# Reshaping a helical minibinder against a putative quinol monooxygenase

The target was a putative quinol monooxygenase from Bacillaceae, and the sequence used may be just one domain of it. The binding site ran along a helical face of charged and nonpolar side chains, through a proline-containing loop and onto a short stretch of strand.

Target sequence: MHMVHVAIHVKEEFITPFKEAIKENASHSIQEEGVIAFDVLQDQEDNKRFTLVEIYKTPQDQKRHRETDHFLRFKSVIPQMLAEPYTIQTFDRIFSGIPRT

The starting binder, 83 residues long, addressed this site with its first two helices.

Starting sequence: MTRKELLIEVDKLEERIDLAIQEVEKKKGEKASLKYLFMYYEAAAIFLAISEGEDLKPLEKKFEKLRKKFDKAYEAYKEAVKR

Computed backbone of the complex, before any changes:
Amino acid sequence: MHMVHVAIHVKEEFITPFKEAIKENASHSIQEEGVIAFDVLQDQEDNKRFTLVEIYKTPQDQKRHRETDHFLRFKSVIPQMLAEPYTIQTFDRIFSGIPRT
Amino acid sequence: MTRKELLIEVDKLEERIDLAIQEVEKKKGEKASLKYLFMYYEAAAIFLAISEGEDLKPLEKKFEKLRKKFDKAYEAYKEAVKR
């Protein structure tokens, strides 16, 4: 599994439009064969900060995601919304727990 | 190169620039990363122009110029930190 966190910091006036854009991208992304999870998180203490938690079957599936029409559309509209460039981190999952089994 | 293919290539370059911003900021501080931030926004502007249907030939040329500028700056940075 290929684990990715994307940290996004938006301008105050673009919080609402960004939430609409990312929900549209996320709703299409979860339909991709290689996407296991695509969570959009908003920071509770700073509502301008978001974290995407993306899980792909393979690193190649993340590359395929970035070639999709919905990703490219999302990327074309968000640059004016960002307070700074987004950042990407990749992780190894050293534990995965689901309560009850 | 098709319009979609060019969008994908610009996005790949933007990702390389973003990673360079993070690395340079960590190693040399925010001031040193500033030139890469300007290249990042230049890439974003090219991406938007392609998405809006502007003529591809000039945009391919802008993309190639930006890619070369980034490669030169980043290679110089890598050589400097080797020491």

All structures and effects described here came from a computational model, so they are plausible predictions that remain untested. Each variant was made from, and compared with, the best design so far, called the working design. Changes were carried forward only where stated.

## The helical face around Leu72 and Ser76

The first variant changed binder Ser51 to Ala, at a helix 2 position that rested against target Ser76. Predicted affinity fell sharply. The model could no longer place the binder with confidence. The lost hydroxyl may have suited this polar spot, but the original contact hardly explained so large an effect.

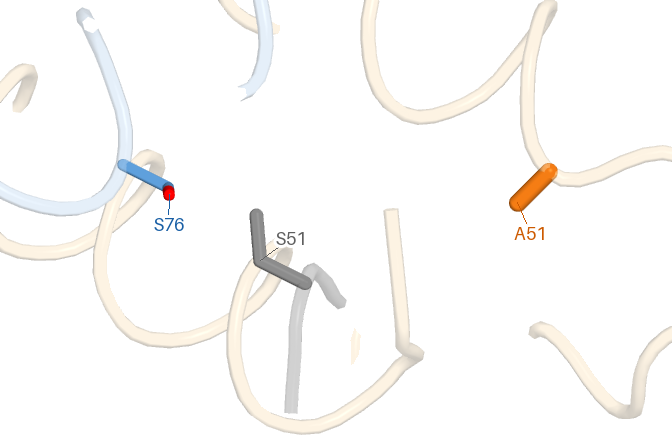
Ser51 to Ala, overlaid on the earlier pose beside target Ser76, with the old side chain gray, the new one orange and the target blue. Each close-up shows one of several predicted models, with close polar atoms joined by dashes; only those that persist from model to model count as bonds in the text.

Next came Lys4 to Glu and Glu15 to Ser, both on binder helix 1. Lys4 had formed a salt bridge with target Asp69 and leaned on Leu72, while Glu15 had paired with target Arg66. This variant was expected to be a weaker binder, and no reliable pose emerged. Placing an acid beside Asp69 and removing one beside Arg66 could each have contributed.

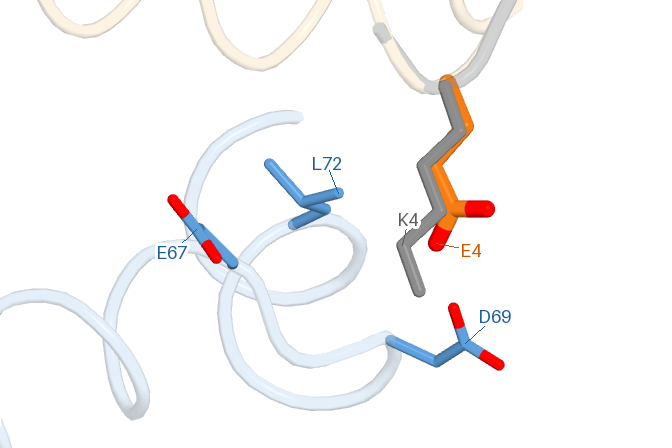
Lys4 to Glu, with target Glu67, Asp69 and Leu72.

Binder Glu25 to Ala, on helix 1, was combined with Ala44 to Val, on helix 2. Neither original residue touched the target consistently. The pair was predicted to improve binding and entered the working design. Val44 now reached target Pro79, binder Leu48 settled against Ser76 and Pro79, and Glu15 met target Ile88. Ala25 made no lasting contact. Filling space beside the nonpolar proline ring was a plausible explanation, although neither change was tried alone.

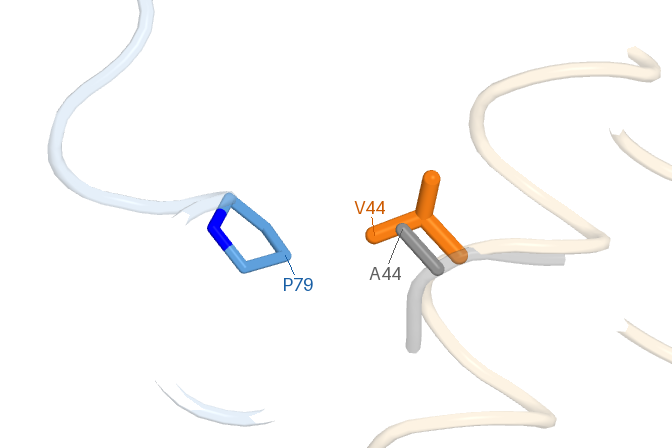
Ala44 to Val, with target Pro79.

The following variant changed binder Ile8 to Lys and Leu48 to Val. Ile8 had lain against target Glu67 and Leu72, and Leu48 against Ser76 and Pro79. Predicted affinity dropped steeply, leaving no trustworthy pose. A charge next to Leu72, a side chain too short to reach Pro79, or both might have been responsible.

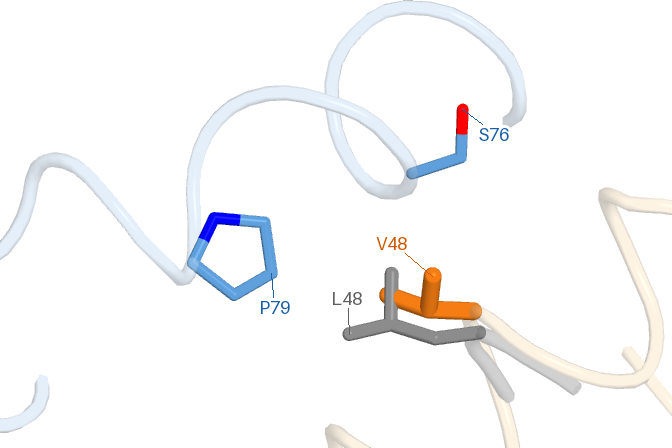
Leu48 to Val, with target Ser76 and Pro79.

Binder Lys4 to Arg was then paired with Phe47 to Tyr. By now Lys4 also hydrogen-bonded to the backbone of target Glu67, and Phe47 sat against target Leu72, Lys75 and Ser76. Together the changes were predicted to impair binding severely. The binding arrangement became uncertain, so contacts offered no explanation, and this variant could not show which conservative substitution mattered.

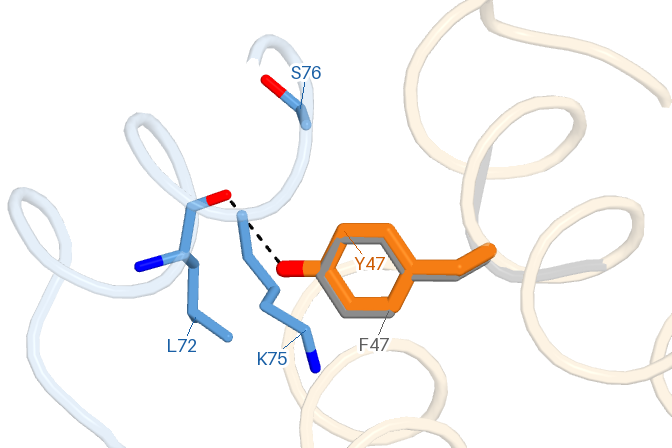
Phe47 to Tyr, with target Leu72, Lys75 and Ser76.

Another variant took binder Lys4 to Asn and Leu48 to Met, altering the residues that touched target Glu67, Asp69 and Leu72 at one end and Ser76 and Pro79 at the other. The result was expected to be a weaker binder. Met48 preserved the leucine's contacts, but Asn4 made only a hydrogen bond to Asp69, and binder Leu7 lost touch with Leu72. That suggested the lysine's reach and charge were missed, without clearing the methionine.

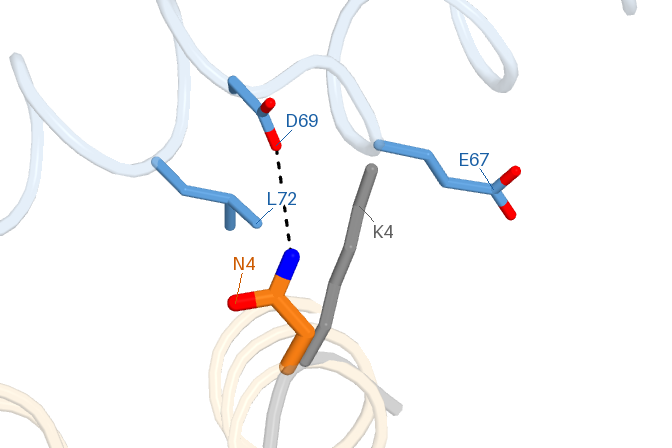
Lys4 to Asn, with target Glu67, Asp69 and Leu72.

## The Pro85 loop and the binder's periphery

Leu37 and Tyr40 on binder helix 2 both rested on target Pro85. With Leu37 changed to Lys and Tyr40 to Ala, predicted affinity was essentially unchanged. Neither replacement held a steady contact. Binder Glu15 also let go of target Arg66 and Ile88, and binder Gln22 of Thr87. These contacts apparently contributed little overall.

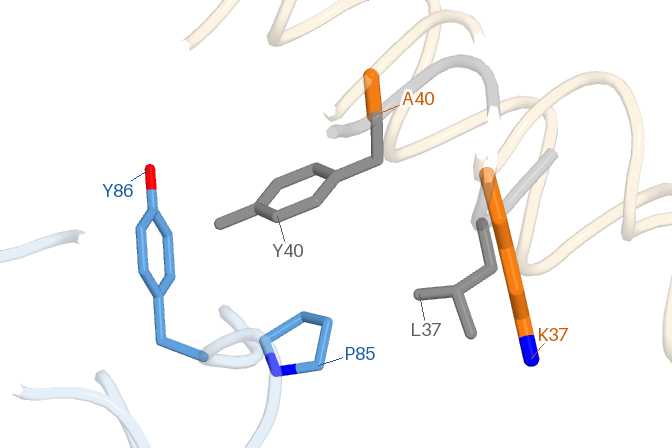
Tyr40 to Ala and Leu37 to Lys, with target Pro85 and Tyr86.

Binder Tyr40 to Lys then altered a Pro85 contact by itself. The variant was expected to bind about as well as the working design. Lys40 still lay against the proline, although the same Glu15 and Gln22 contacts disappeared. The loop did not seem to need an aromatic partner here.

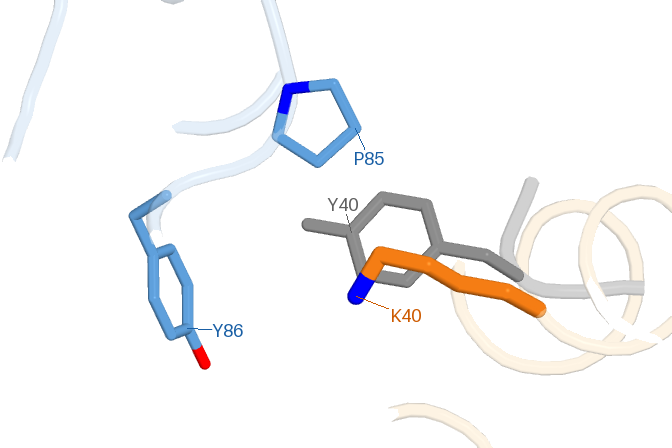
Tyr40 to Lys, with target Pro85 and Tyr86.

Leu59 to Gly, in a binder loop, came with Ala80 to Glu, in helix 3. Neither position had a regular partner on the target. Predicted affinity rose, and both changes joined the working design. The new residues also stayed off the target, while the contacts from binder Leu7 to Leu72 and Glu15 to Ile88 faded. The interface did not explain the gain, which might have come from the binder's own fold.

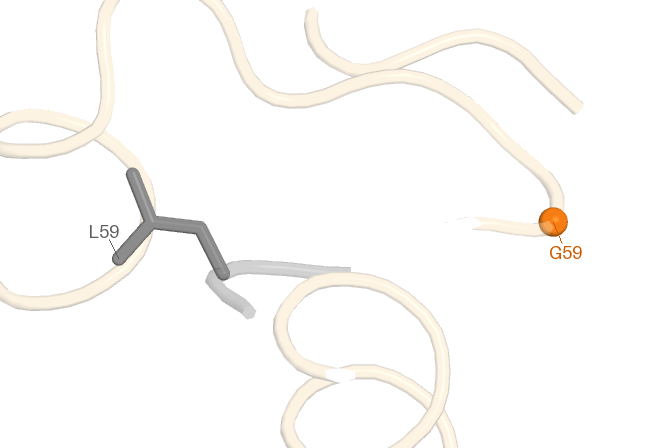
Leu59 to Gly, with the old binder overlaid on the new pose and no target residue near enough to draw.

## Across the site, from Tyr86 to the helices

Binder Asp18, on helix 1, only grazed the target stretch from Pro85 to Ile88. Changing Asp18 to Val was predicted to improve binding greatly, and this variant became the working design. Val18 packed against target Tyr86, binder Gln22 hydrogen-bonded to the backbone of Ile88, and binder Ile8 picked up contact with Leu72, while binder Tyr41 left Pro85. A carboxylate is costly to strip of water, so a compact nonpolar group probably let the helix sit more comfortably against the aromatic ring.

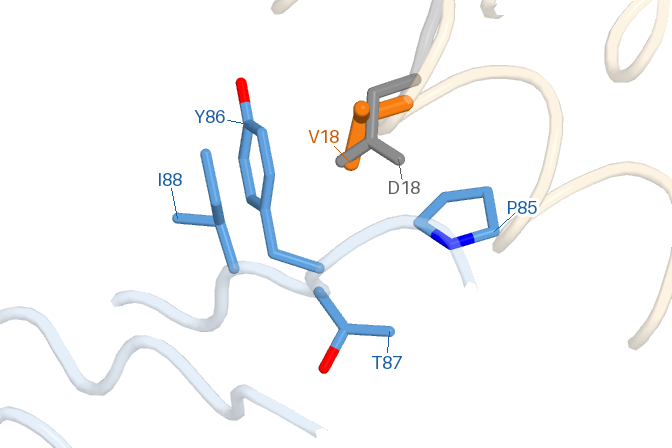
Asp18 to Val, with target Pro85, Tyr86, Thr87 and Ile88.

Binder Ile8 to Ala was tried with Glu14 to Gln. Ile8 had contacted target Glu67 and Leu72, while Glu14, also on helix 1, had a salt bridge to Lys75 and a hydrogen bond to Tyr86. Predicted affinity fell. Ala8 scarcely reached the target, Gln14 kept a hydrogen bond to Lys75, and binder Lys4 lost its bond to the Glu67 backbone. New contacts, including a salt bridge from binder Lys12 to Glu67, did not compensate. Lost packing at position 8 was a reasonable suspect.

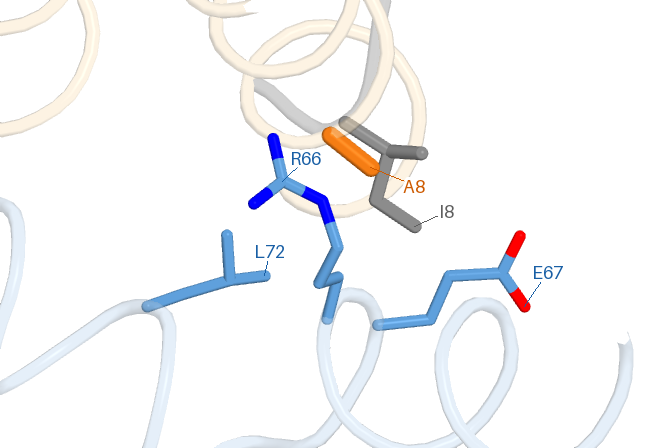
Ile8 to Ala, with target Arg66, Glu67 and Leu72.

Binder Tyr40 to Glu put an acid where the ring had met target Pro85. Predicted affinity held steady. Glu40 still touched the proline, and binder Glu14 gained a salt bridge with Arg66 and packing against Tyr86. Having accepted either charge, position 40 looked like a permissive, probably exposed edge.

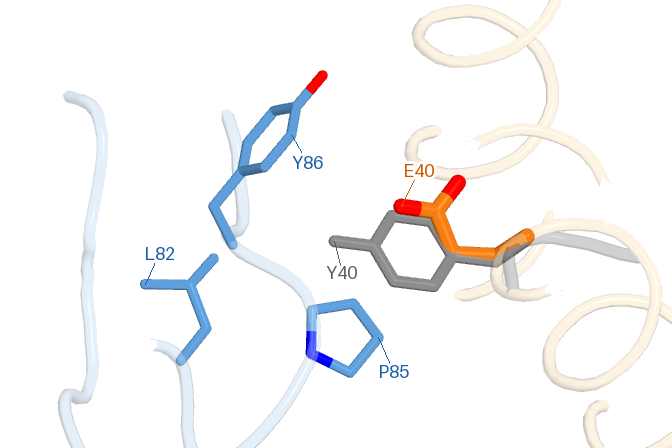
Tyr40 to Glu, with target Leu82, Pro85 and Tyr86.

Binder Phe47 to Tyr returned on its own, at the ring lying against target Leu72, Lys75 and Ser76. It was predicted to leave binding about the same. Tyr47 retained that packing and added a hydrogen bond to the Leu72 backbone, with no evident benefit. This cast suspicion on Arg4 in the earlier pairing, although the working design had changed in between.

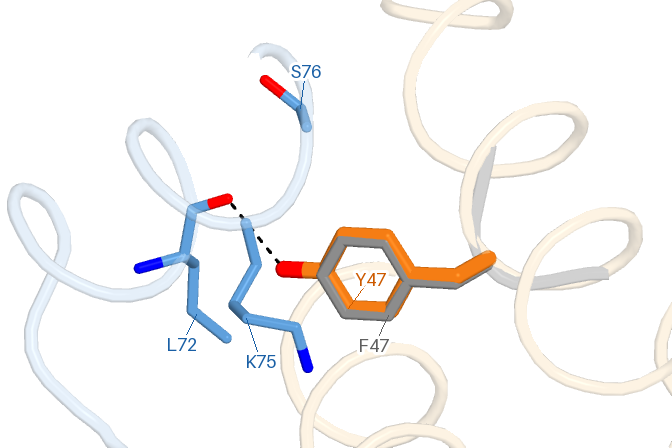
Phe47 to Tyr, with target Leu72, Lys75 and Ser76.

Next, binder Lys4 to Phe and Glu14 to Ala replaced the polar partners of target Glu67 and Asp69 and of Lys75 and Tyr86, respectively. These changes were predicted to impair binding. Phe4 lay against Glu67, Asp69 and Leu72 without the lysine's polar bonds, and Ala14 had no stable contact. Binder Ile8 also slipped off Leu72, while Tyr41 regained Pro85. Nonpolar packing seemed a poor substitute at one or both positions.

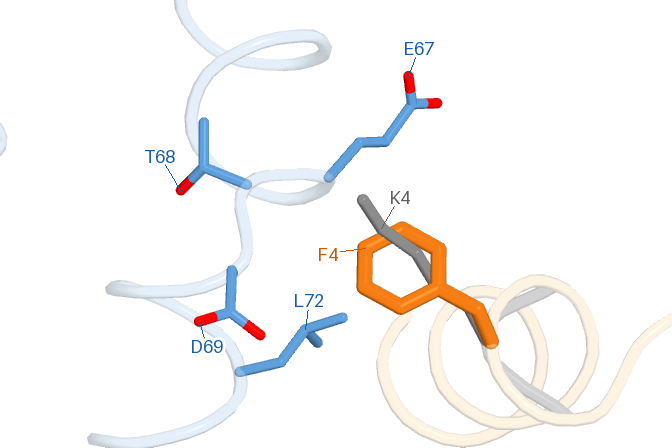
Lys4 to Phe, with target Glu67, Thr68, Asp69 and Leu72.

Binder Val44 to Ile enlarged the side chain facing target Pro79. The variant was expected to be neither stronger nor weaker. Ile44 kept the proline contact, and binder Glu14 gained packing on Tyr86. Valine apparently already provided enough reach.

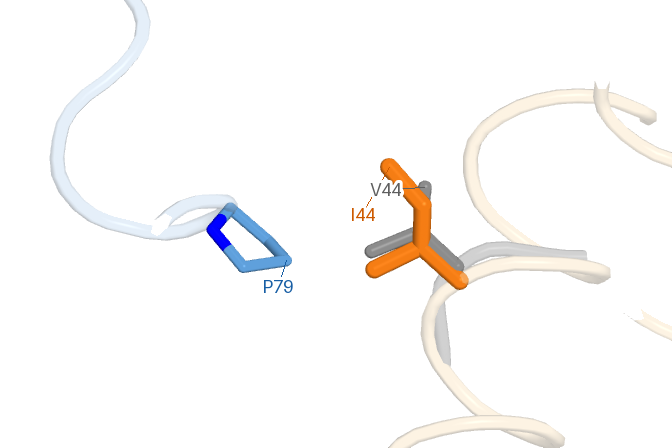
Val44 to Ile, with target Pro79.

## The basic patch around Arg66 and Lys75

On binder helix 1, Lys12 to Asp accompanied Glu15 to Arg. Lys12 had sat near the similarly charged target Lys63, and Glu15 had bridged to Arg66 and again touched Ile88. Predicted affinity barely moved. Asp12 found no steady partner, while Arg15 packed against Ile88 and Arg66 despite the latter's matching charge. One repulsion may have been traded for another, or both charges may have been screened by water.

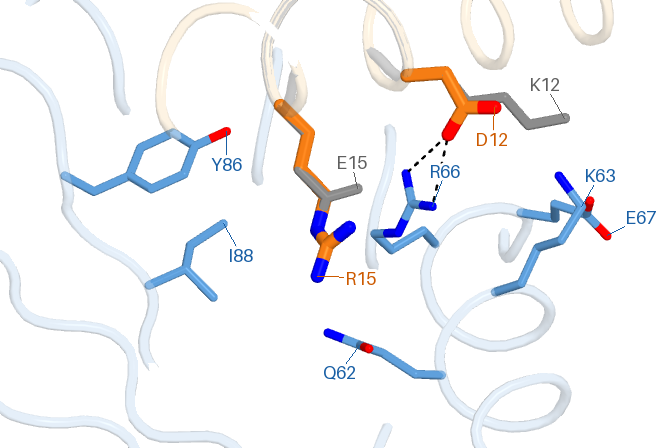
Glu15 to Arg and Lys12 to Asp, with target Gln62, Lys63, Arg66, Glu67, Tyr86 and Ile88.

Binder Glu14 to Lys reversed the charge of the residue bonded to target Lys75 and Tyr86. This variant was expected to be a much weaker binder, and the model found no convincing placement. A positive group facing Lys75, with Arg66 nearby, probably turned attraction into repulsion.

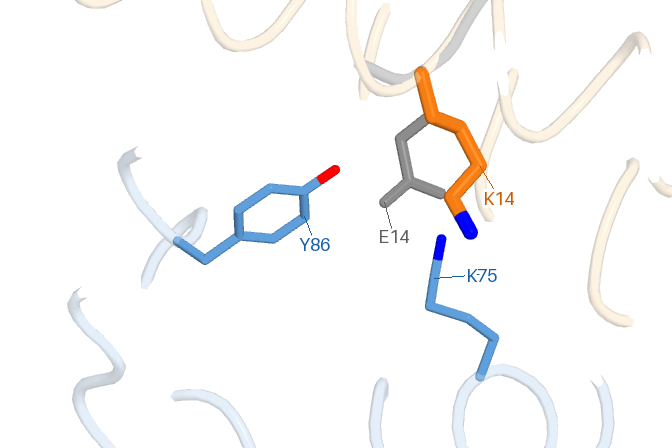
Glu14 to Lys, overlaid on the earlier pose with target Lys75 and Tyr86.

Binder Glu14 to Pro was combined with Leu19 to Pro. Glu14 had engaged target Lys75 and Tyr86, whereas Leu19 only brushed Ile88. Predicted affinity plunged, and the pose became unreliable. Proline cannot donate a helical backbone hydrogen bond, so the pair likely distorted helix 1, besides removing the partner of Lys75.

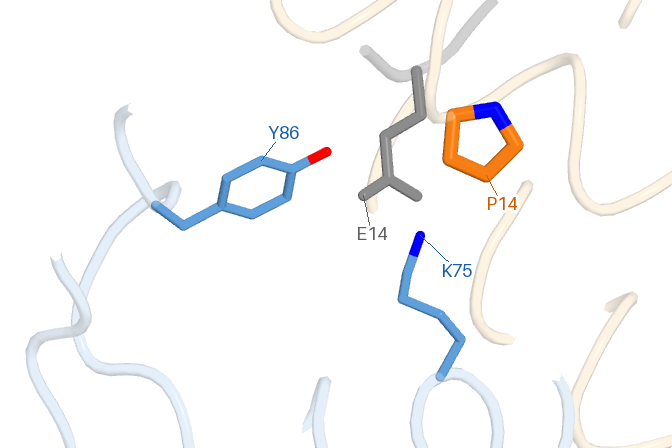
Glu14 to Pro, overlaid on the earlier pose with target Lys75 and Tyr86.

Binder Glu14 to Gln, tried alone, removed the charge facing target Lys75 and Tyr86 while preserving the side chain's length. Predicted affinity stayed level. Gln14 hydrogen-bonded to both residues, suggesting that a neutral polar partner sufficed. It also pointed to Ile8 to Ala as the main liability in their earlier pairing.

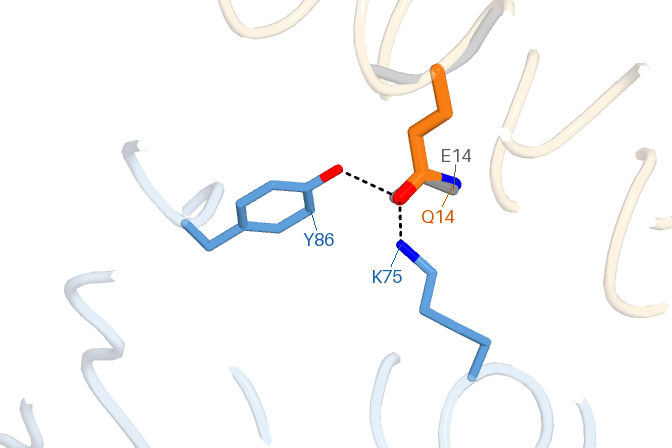
Glu14 to Gln, with target Lys75 and Tyr86.

## The whole interface

The best design carried Asp18 to Val, Glu25 to Ala, Ala44 to Val, Leu59 to Gly and Ala80 to Glu. It had a confidently modelled interface and was expected to be a much stronger binder than the starting design.

Final sequence: MTRKELLIEVDKLEERIVLAIQEVAKKKGEKASLKYLFMYYEAVAIFLAISEGEDLKPGEKKFEKLRKKFDKAYEAYKEEVKR

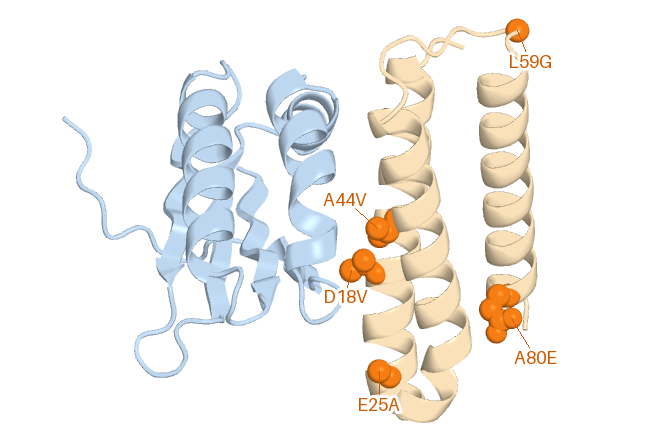
The final complex, with the target pale blue, the binder pale orange and side chains that differ from the start as orange spheres.

The predictions favored nonpolar binder side chains at several points: Val18 against target Tyr86, the clearest single gain; Ile8 against Leu72; Val or Ile at 44 and Leu48 against Pro79; and Phe or Tyr at 47 beside Leu72, Lys75 and Ser76.

Among the binder's polar residues, they favored Glu or Gln at 14, facing target Lys75 and Tyr86, and Lys4 beside Asp69, although Lys4 was only ever replaced alongside another change. Binder Asp11 bridged target Arg66 and Lys75 but was never varied. Positions 37 and 40 were forgiving, as were 12 and 15 when their charges were reversed together.

The predictions argued against an acid at binder position 18, lysine at 14, prolines within helix 1, shrinking Ile8 and, for unclear reasons, replacing Ser51 with Ala. Overall they favored a binder that covered this target's nonpolar spots and met Asp69 and Lys75 with compatible polar groups.